The target is a Roadblock/LAMTOR2 domain-containing protein from a bacterium, or possibly one domain of it. Roadblock family proteins are small domains, many of which help regulate GTPases or molecular motors.

Target sequence: MMKEVLERINSISGVKGSMVVGKDGIIIESSALSSVDSDLLAAMVAKVGKEMEERINARKNFMVTVNGEGGIILFGVEEDFILAVIARKDANIGGLRLEIKKGIEKIKEELG

The binder is a nanobody, a single antibody domain that reaches its target mainly through three loops, CDR1, CDR2 and CDR3. Residues in both proteins are numbered sequentially along the chains shown.

Starting nanobody: EVQLVESGGGLVQAGGSLRLSCVASGINVGLNFMAWYRQPPGNERDWVATILLSVELYADSVKGRFTVSRDNAKNTLYLQMNSLEPEDTATYYCWDFFTEIWGQGTLVTVSS

Predicted starting complex, target first:
């Protein structure tokens, strides 16, 4: 279940929320995103992901980290979906990347 | 300590142009995920435009007429509004995604 993956990610210290987004920028599933702007985050990660895929001319999975002064966005771009996480600046990025990779594999199994 | 201060609003005739400014302190505009929202009289806040890195997104109602941009040297976010319509009448707010801080707003009134 996608929701269980998101809840596990949300349990990591520093995570503010998470979501699974279609490549078209439409939210498939979200958890702990109380911000009015979850649709905005979804649209932006989809557009950034698409532009990066076009620049490297490949359909490889990859992960993007955006380090802002007020927080962090991490998102993994897959063939059929994006798993995105918003976190505080003090989050353990390395541990979070690992949990995102695990979550991506679980979602792929459940979709497939 | 984070502060966002909007300016540049006013009364303008339909078809006219305005440029709004949002001066930030306590955060670096160039490193953050920032947006413009507007609140028409008697209505809820609506998203207008957003910027992250070099990627811009616009609400359908303003595409082709409004441009979001920033000047890192002045730590300022801009909204250039062209071909203004009476429906653009609203208080315009600057917003930072990571800190969730809003500015106080600047009123734009578009007369026919």

The site combines a helix and a neighbouring strand. Leu40, Leu41, Met44 and Val48 of the target give the helix a greasy face, while Ile72, Ile73 and Ile86 add hydrophobic surface from the strands. Charged residues sit around it: Lys16, Asp37, Lys47, Glu51, Arg55 and Glu69. All of the structures and outcomes described here are computer predictions, and nothing was measured in a laboratory.

### Candidate 1: Phe98Trp

Phe98 is in CDR3. In the starting design its backbone hydrogen-bonded to target Lys16, and its ring lay against Gly68, Gly70, Gly71, Ile72 and Ile73. The mutation swapped one aromatic side chain for a larger one.

Predicted affinity was essentially unchanged, so the starting design was kept. Trp98 still covered Gly70, Gly71, Ile72 and Ile73, but the hydrogen bond to Lys16 and the Gly68 contact were gone. The retained aromatic surface may have offset those losses.

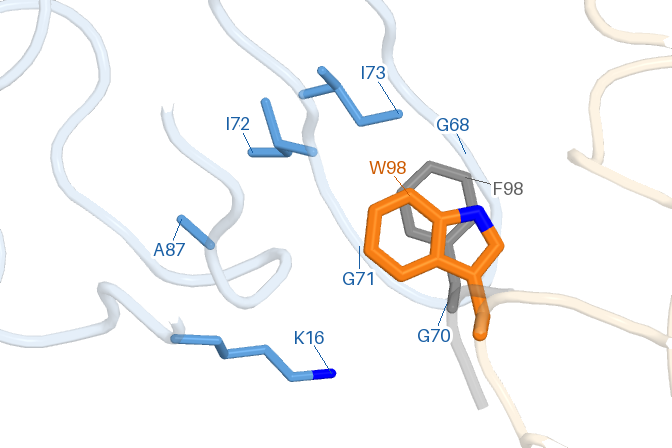
Phe98Trp in close-up, with the old side chain gray, the new one orange and target residues including Lys16, Gly71, Ile72 and Ile73 blue. Dashes in these pictures mark polar contacts in a single prediction; the text goes by what most predictions agree on, which may be fewer bonds.

### Candidate 2: Phe33Ile

Phe33, in CDR1, sat against target Leu40, Leu41, Met44 and Ile73. Isoleucine is also hydrophobic but has no ring.

The modelled interaction got weaker, and the mutation was not kept. The predicted complex was too uncertain to read new contacts from. A likely reason is that isoleucine cannot replace the broad, flat surface of the phenylalanine.

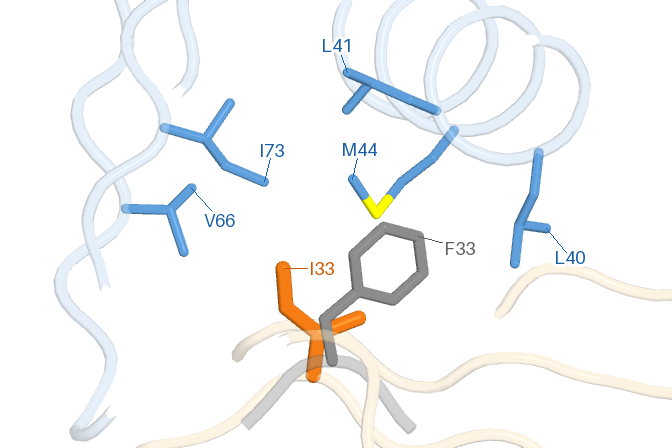
Phe33Ile beside target Leu40, Leu41, Met44 and Ile73.

### Candidate 3: Val55Ala

Val55, in CDR2, touched Met44, Lys47, Val48 and Glu51 along the target helix. Alanine trims the side chain to a single methyl group.

This mutation was predicted to be advantageous, and Ala55 was carried forward. It kept only Met44 and Val48, and Phe33 lost its contact with Ile73, so the contacts do not explain the gain. One possibility is that a smaller side chain fits more comfortably against the helix.

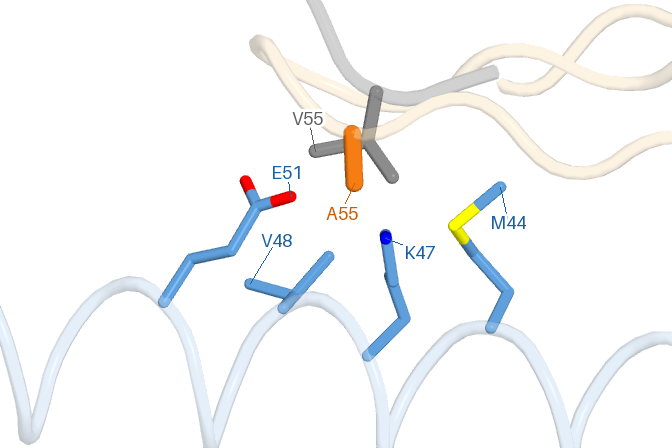
Val55Ala facing target Met44, Lys47, Val48 and Glu51.

### Candidate 4: Ser54Glu, Trp95Phe and Phe97Leu

Three mutations came together. In CDR2, Ser54 only grazed target Glu51. In CDR3, Trp95 lay on Leu40, and Phe97 was packed among Val36, Leu41, Ile73 and Ile86.

Predicted binding was stronger, and all three mutations joined the best design so far. Glu54 formed a salt bridge with target Arg55. Phe95 had no lasting contact, and Leu97 made only light contact with Lys16, Leu40 and Ile86. Elsewhere, the binder's Glu100 gained a salt bridge with Lys16. These charge pairings may have helped, but the separate contributions cannot be told apart.

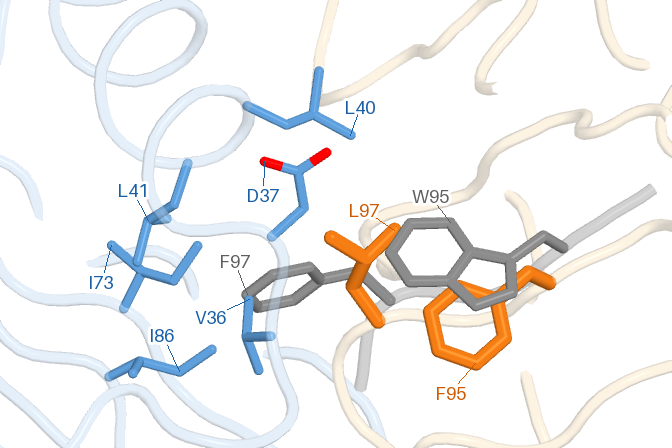
Phe97Leu and Trp95Phe near target Val36, Leu40, Leu41, Ile73 and Ile86.

### Candidate 5: Leu31Phe, Phe33Ser and Glu100Arg

Leu31 lightly touched target Val66, Asn67, Gly68 and Glu69. Phe33 packed against Leu41, Met44 and Ile73, while Glu100 paired with Lys16 and hydrogen-bonded to Ser35.

Together, the mutations were predicted to destabilize the complex severely, and none was retained. No reliable arrangement emerged. Placing positive Arg100 near positive Lys16 could have contributed, as could losing the ring at position 33, but the combination does not say which mattered.

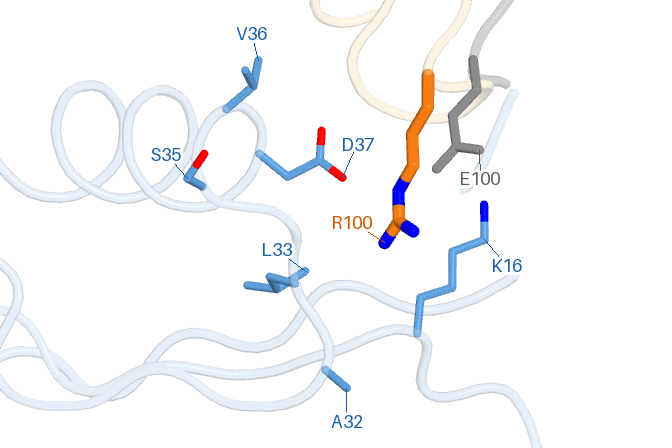
Glu100Arg near target Lys16, Ser35, Val36 and Asp37.

### Candidate 6: Leu53Asp

Leu53, in CDR2, made slight contact with target Val48, Met52 and Val66. Aspartate put a negative charge in its place.

Predicted affinity decreased sharply, leaving the best design so far as it was. The new residue could not be placed with confidence. A charged group is probably poorly suited to these hydrophobic neighbours.

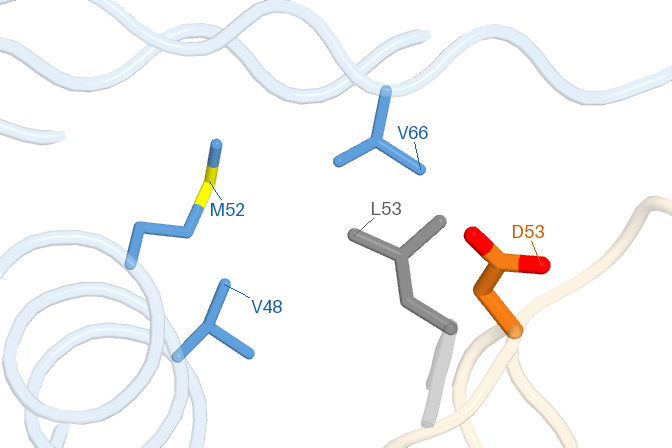
Leu53Asp near target Val48, Met52 and Val66.

### Candidate 7: Leu53Ile

The same leucine, with the same slight contacts to Val48, Met52 and Val66, was next replaced by isoleucine. The two side chains have the same atoms, branched differently.

This too was predicted to be very damaging, and Leu53 stayed. The model again gave no dependable pose. Charge therefore cannot be the whole story here, and such light contacts do not explain so large a loss.

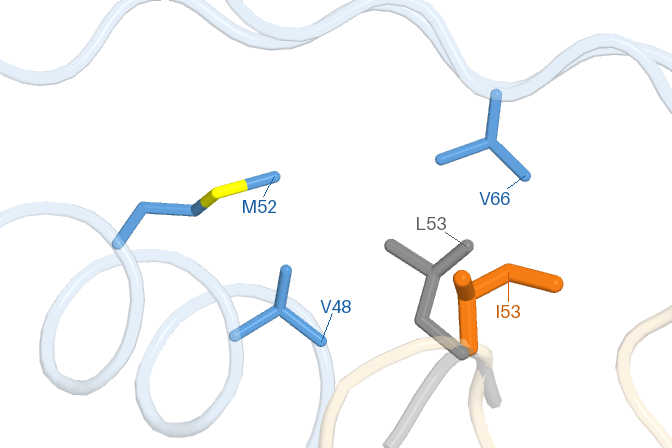
Leu53Ile laid onto the earlier design's pose, near target Val48, Met52 and Val66.

### Candidate 8: Glu56Thr, Leu97Val and Glu100Lys

Glu56 brushed target Lys47, and Leu97 lightly met Lys16, Leu40 and Ile86. Glu100 held its salt bridge with Lys16 and its hydrogen bond to Ser35.

Predicted binding was weaker, and the three mutations were dropped. Lys100 now paired with Asp37 instead, Val97 kept only a light touch on Leu40, and Thr56 remained at the edge of Met44 and Lys47. Phe33 regained Leu40, but Asn32 lost Glu69. Exchanging one charge pair for another evidently did not secure the complex, though no single mutation can be blamed.

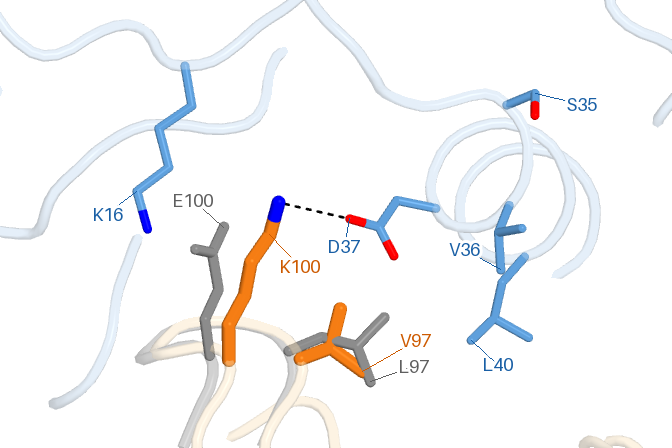
Glu100Lys and Leu97Val near target Lys16, Ser35, Asp37 and Leu40.

### Candidate 9: Ala55Pro, Leu57Ile and Phe98Tyr

Ala55 rested on target Met44 and Lys47, and Leu57 on Ala43, Met44 and Lys47. Phe98 kept its backbone hydrogen bond to Lys16 and covered Val66, Gly68, Gly71, Ile72, Ile73 and Ile86.

The modelled interaction became far weaker, so none of the three was adopted. No trustworthy contacts remained to compare. Proline's rigid backbone may have disturbed CDR2, but the other two mutations could be equally responsible.

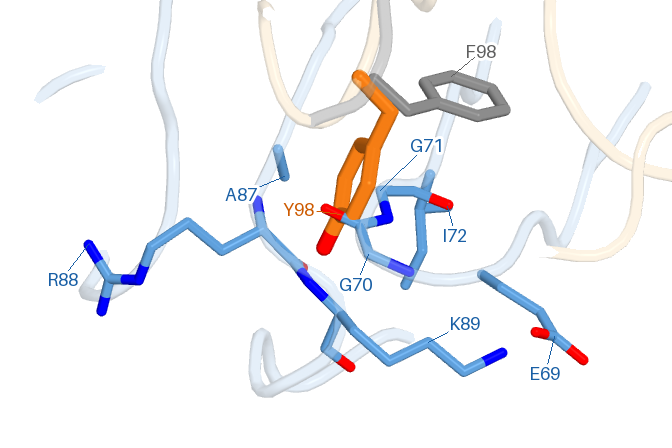
Phe98Tyr laid onto the earlier design's pose, near target Gly70, Gly71 and Ile72.

### Candidate 10: Leu97Pro

Leu97 made only light contact with target Lys16, Leu40 and Ile86. Proline changes both the side chain and the freedom of the backbone.

The mutation was predicted to be highly damaging, and Leu97 remained. The binding arrangement was no longer well defined. Since little direct contact was at stake, proline's restriction of the CDR3 backbone is a plausible cause.

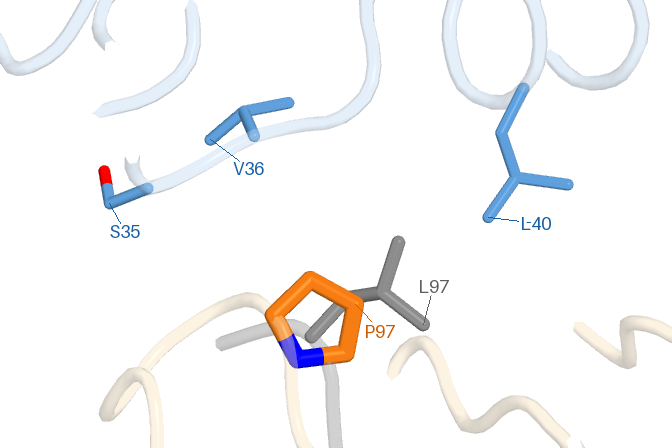
Leu97Pro near target Ser35, Val36 and Leu40.

### Candidate 11: Phe98Leu

Phe98 still spanned Val66, Gly68, Gly71, Ile72, Ile73 and Ile86 and kept its backbone hydrogen bond to Lys16. Leucine is hydrophobic but not aromatic.

Predicted affinity fell heavily, and the phenylalanine was kept. No firm pose was available for Leu98. Loss of the flat ring is the likeliest explanation, consistent with tryptophan having been tolerated here earlier.

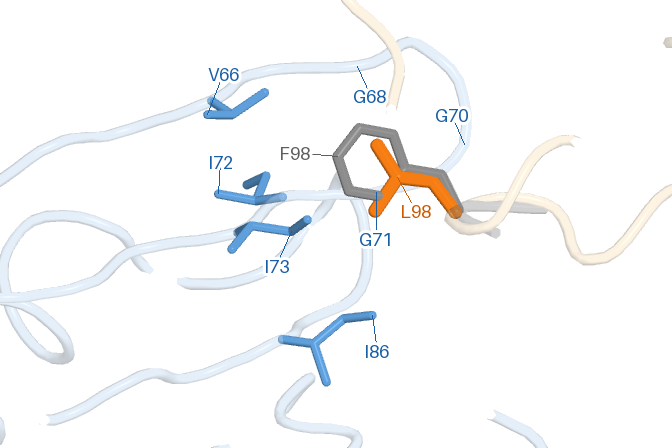
Phe98Leu over target Val66, Gly68, Gly71, Ile72 and Ile73.

### Candidate 12: Ala55Leu

Ala55, carried forward earlier, lay against target Met44 and Lys47. Leucine extends much further.

This was predicted to destabilize the complex strongly, and alanine stayed in place. The model did not settle on a clear pose. Crowding against the helix is a reasonable inference.

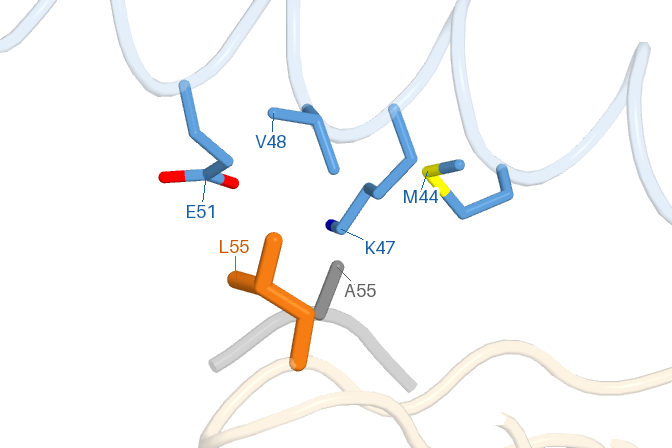
Ala55Leu facing target Met44, Lys47, Val48 and Glu51.

### Candidate 13: Thr50Ala

Thr50, in CDR2, touched target Leu40 and Met44. Alanine removes its hydroxyl group and some of its bulk.

Predicted binding was far stronger, and Ala50 entered the best design so far. It kept Leu40 but gave up Met44. Leu31 now met Glu69 and Phe33 met Leu40, although the binder's Asp46 came close to the like-charged Asp37. Removing a polar group from a greasy surface may have helped.

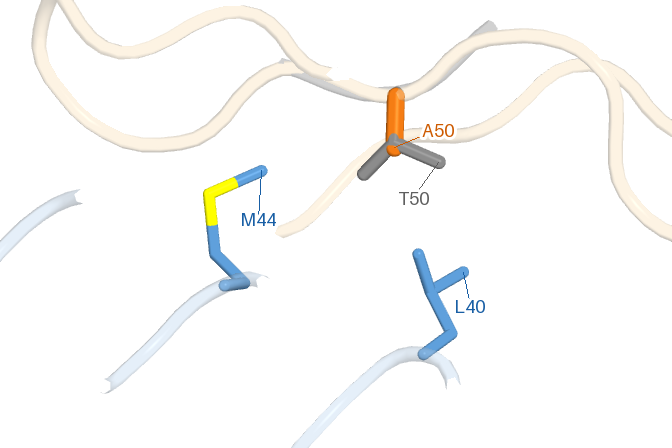
Thr50Ala beside target Leu40 and Met44.

### Candidate 14: Leu57Met

Leu57 packed against target Ala43, Met44 and Lys47. Methionine is similarly hydrophobic but longer and more flexible.

The modelled interaction weakened, so Leu57 was retained. Met57 touched the same three residues, so the contacts do not account for the drop.

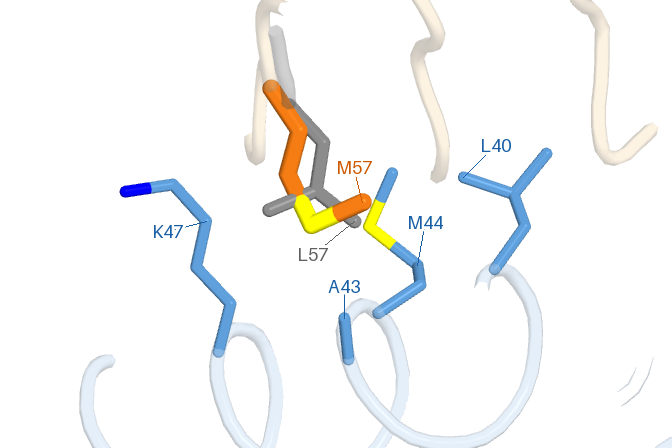
Leu57Met near target Ala43, Met44 and Lys47.

### Candidate 15: Asn28Asp

Asn28, in CDR1, hydrogen-bonded through its backbone to target Glu69. Aspartate is nearly the same size but negatively charged.

The mutation was predicted to be tolerated, with no meaningful change, and the best design so far kept Asn28. The hydrogen bond survived, as might be expected when the backbone rather than the side chain makes it.

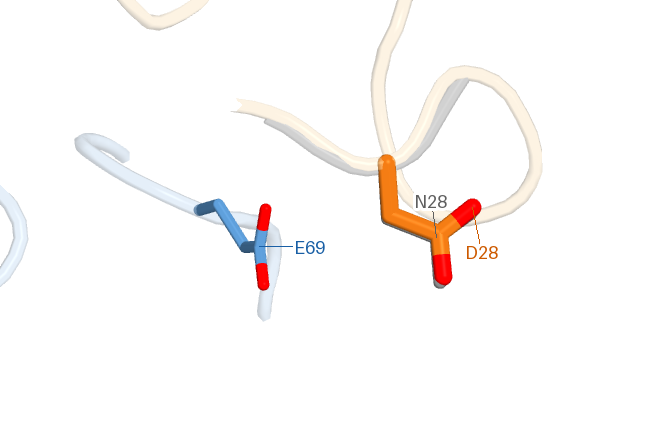
Asn28Asp near target Glu69.

### Candidate 16: Phe98Ile

Phe98 held Lys16 through its backbone and covered Val66, Gly68, Gly71, Ile72 and Ile73. Isoleucine offered a branched, non-aromatic alternative.

Predicted affinity decreased, and Phe98 stayed. Ile98 kept the hydrogen bond to Lys16 but covered only Gly70, Gly71 and Ile73. Hydrogen bonds from Asn28 to Glu69 and from Glu100 to Ser35 also disappeared. The smaller, ringless side chain probably covers this surface less well.

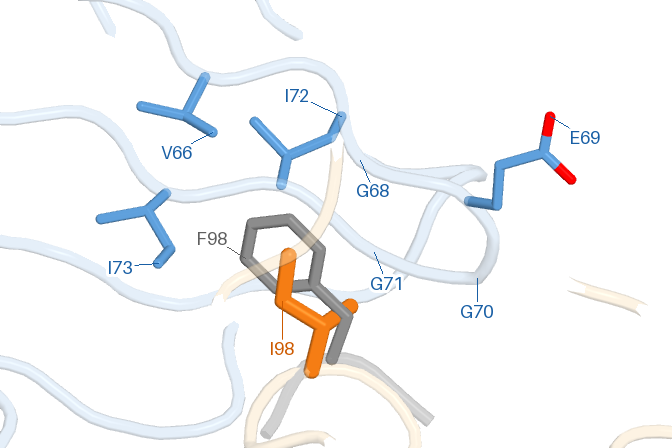
Phe98Ile over target Val66, Gly68, Gly71, Ile72 and Ile73.

### Candidate 17: Ala55Gly

Ala55 now had only light contact with target Met44, Lys47, Val48 and Glu51. Glycine removes the side chain altogether.

The change was predicted to be severely damaging and was not carried forward. No dependable pose remained. Glycine's added backbone flexibility may have unsettled the loop.

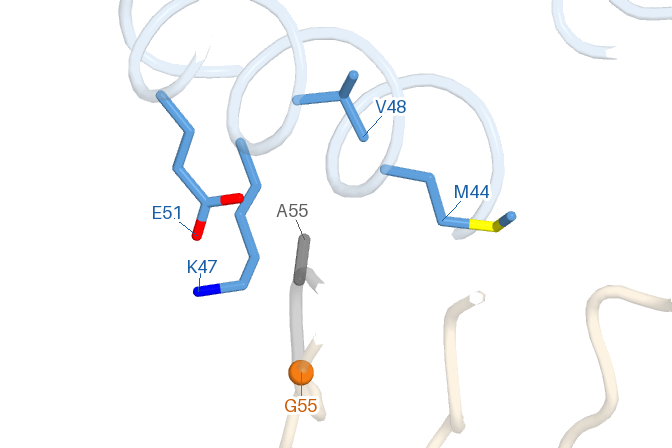
Ala55Gly facing target Met44, Lys47, Val48 and Glu51.

### Candidate 18: Leu52Arg

Leu52, in CDR2, packed against target Met44. Arginine is longer and positively charged.

Predicted binding was much weaker, and Leu52 was kept. The new side chain had no clearly defined position. A charge is likely a poor substitute for leucine beside hydrophobic Met44.

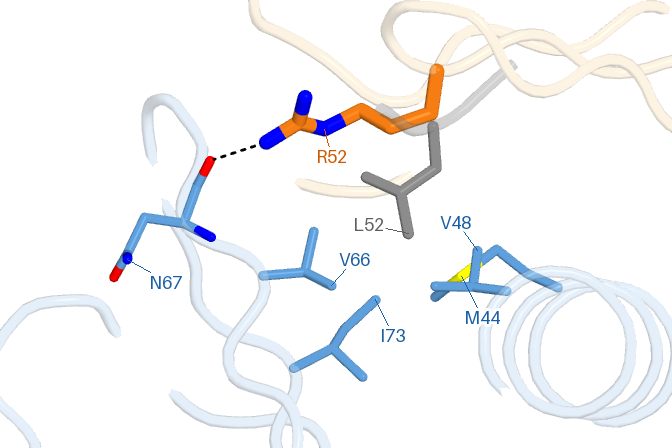
Leu52Arg near target Met44, Val48, Val66 and Ile73.

### The final design

The overall best design carries Thr50Ala, Ser54Glu, Val55Ala, Trp95Phe and Phe97Leu. Its predicted binding is far stronger than that of the starting nanobody, and its modelled interface is confident.

Final nanobody: EVQLVESGGGLVQAGGSLRLSCVASGINVGLNFMAWYRQPPGNERDWVAAILLEAELYADSVKGRFTVSRDNAKNTLYLQMNSLEPEDTATYYCFDLFTEIWGQGTLVTVSS

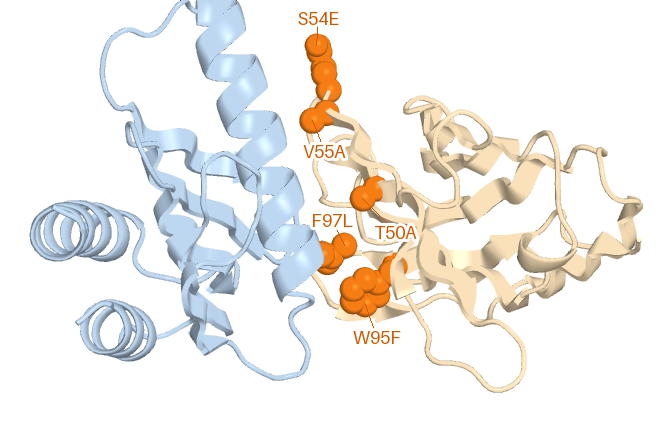
The whole final complex, with the target pale blue, the binder pale orange and the side chains changed from the start shown as orange spheres.

### What this target wants from a binder

The predictions favor a hydrophobic core with charged partners at its edge. Binder Phe33 covers target Leu40, Leu41, Met44 and Ile73, and isoleucine did not replace it well. Phe98 spans the strand around Gly71, Ile72 and Ile73. There, tryptophan was tolerated, while leucine and isoleucine weakened the prediction. Tyrosine was tried only alongside other mutations, so its own effect is unknown.

CDR2 calls for careful sizing. Alanine is favored at position 50 beside Leu40, and also at position 55, where valine was less favorable and both glycine and leucine were much worse. Leucine is the better choice at positions 52, 53 and 57, although the contacts do not explain the sensitivity at 53 or 57.

At the edge, negative side chains suit the target's positive residues: Glu54 pairs with Arg55, and Glu100 with Lys16. Both pairings are sensible to keep, but their individual value is unproven because those positions changed only in combinations. Asn28 contributes through its backbone, so aspartate was acceptable there.

The predictions advise against proline at position 97, charge at positions 52 and 53, and loss of the aromatic ring at 33 or 98.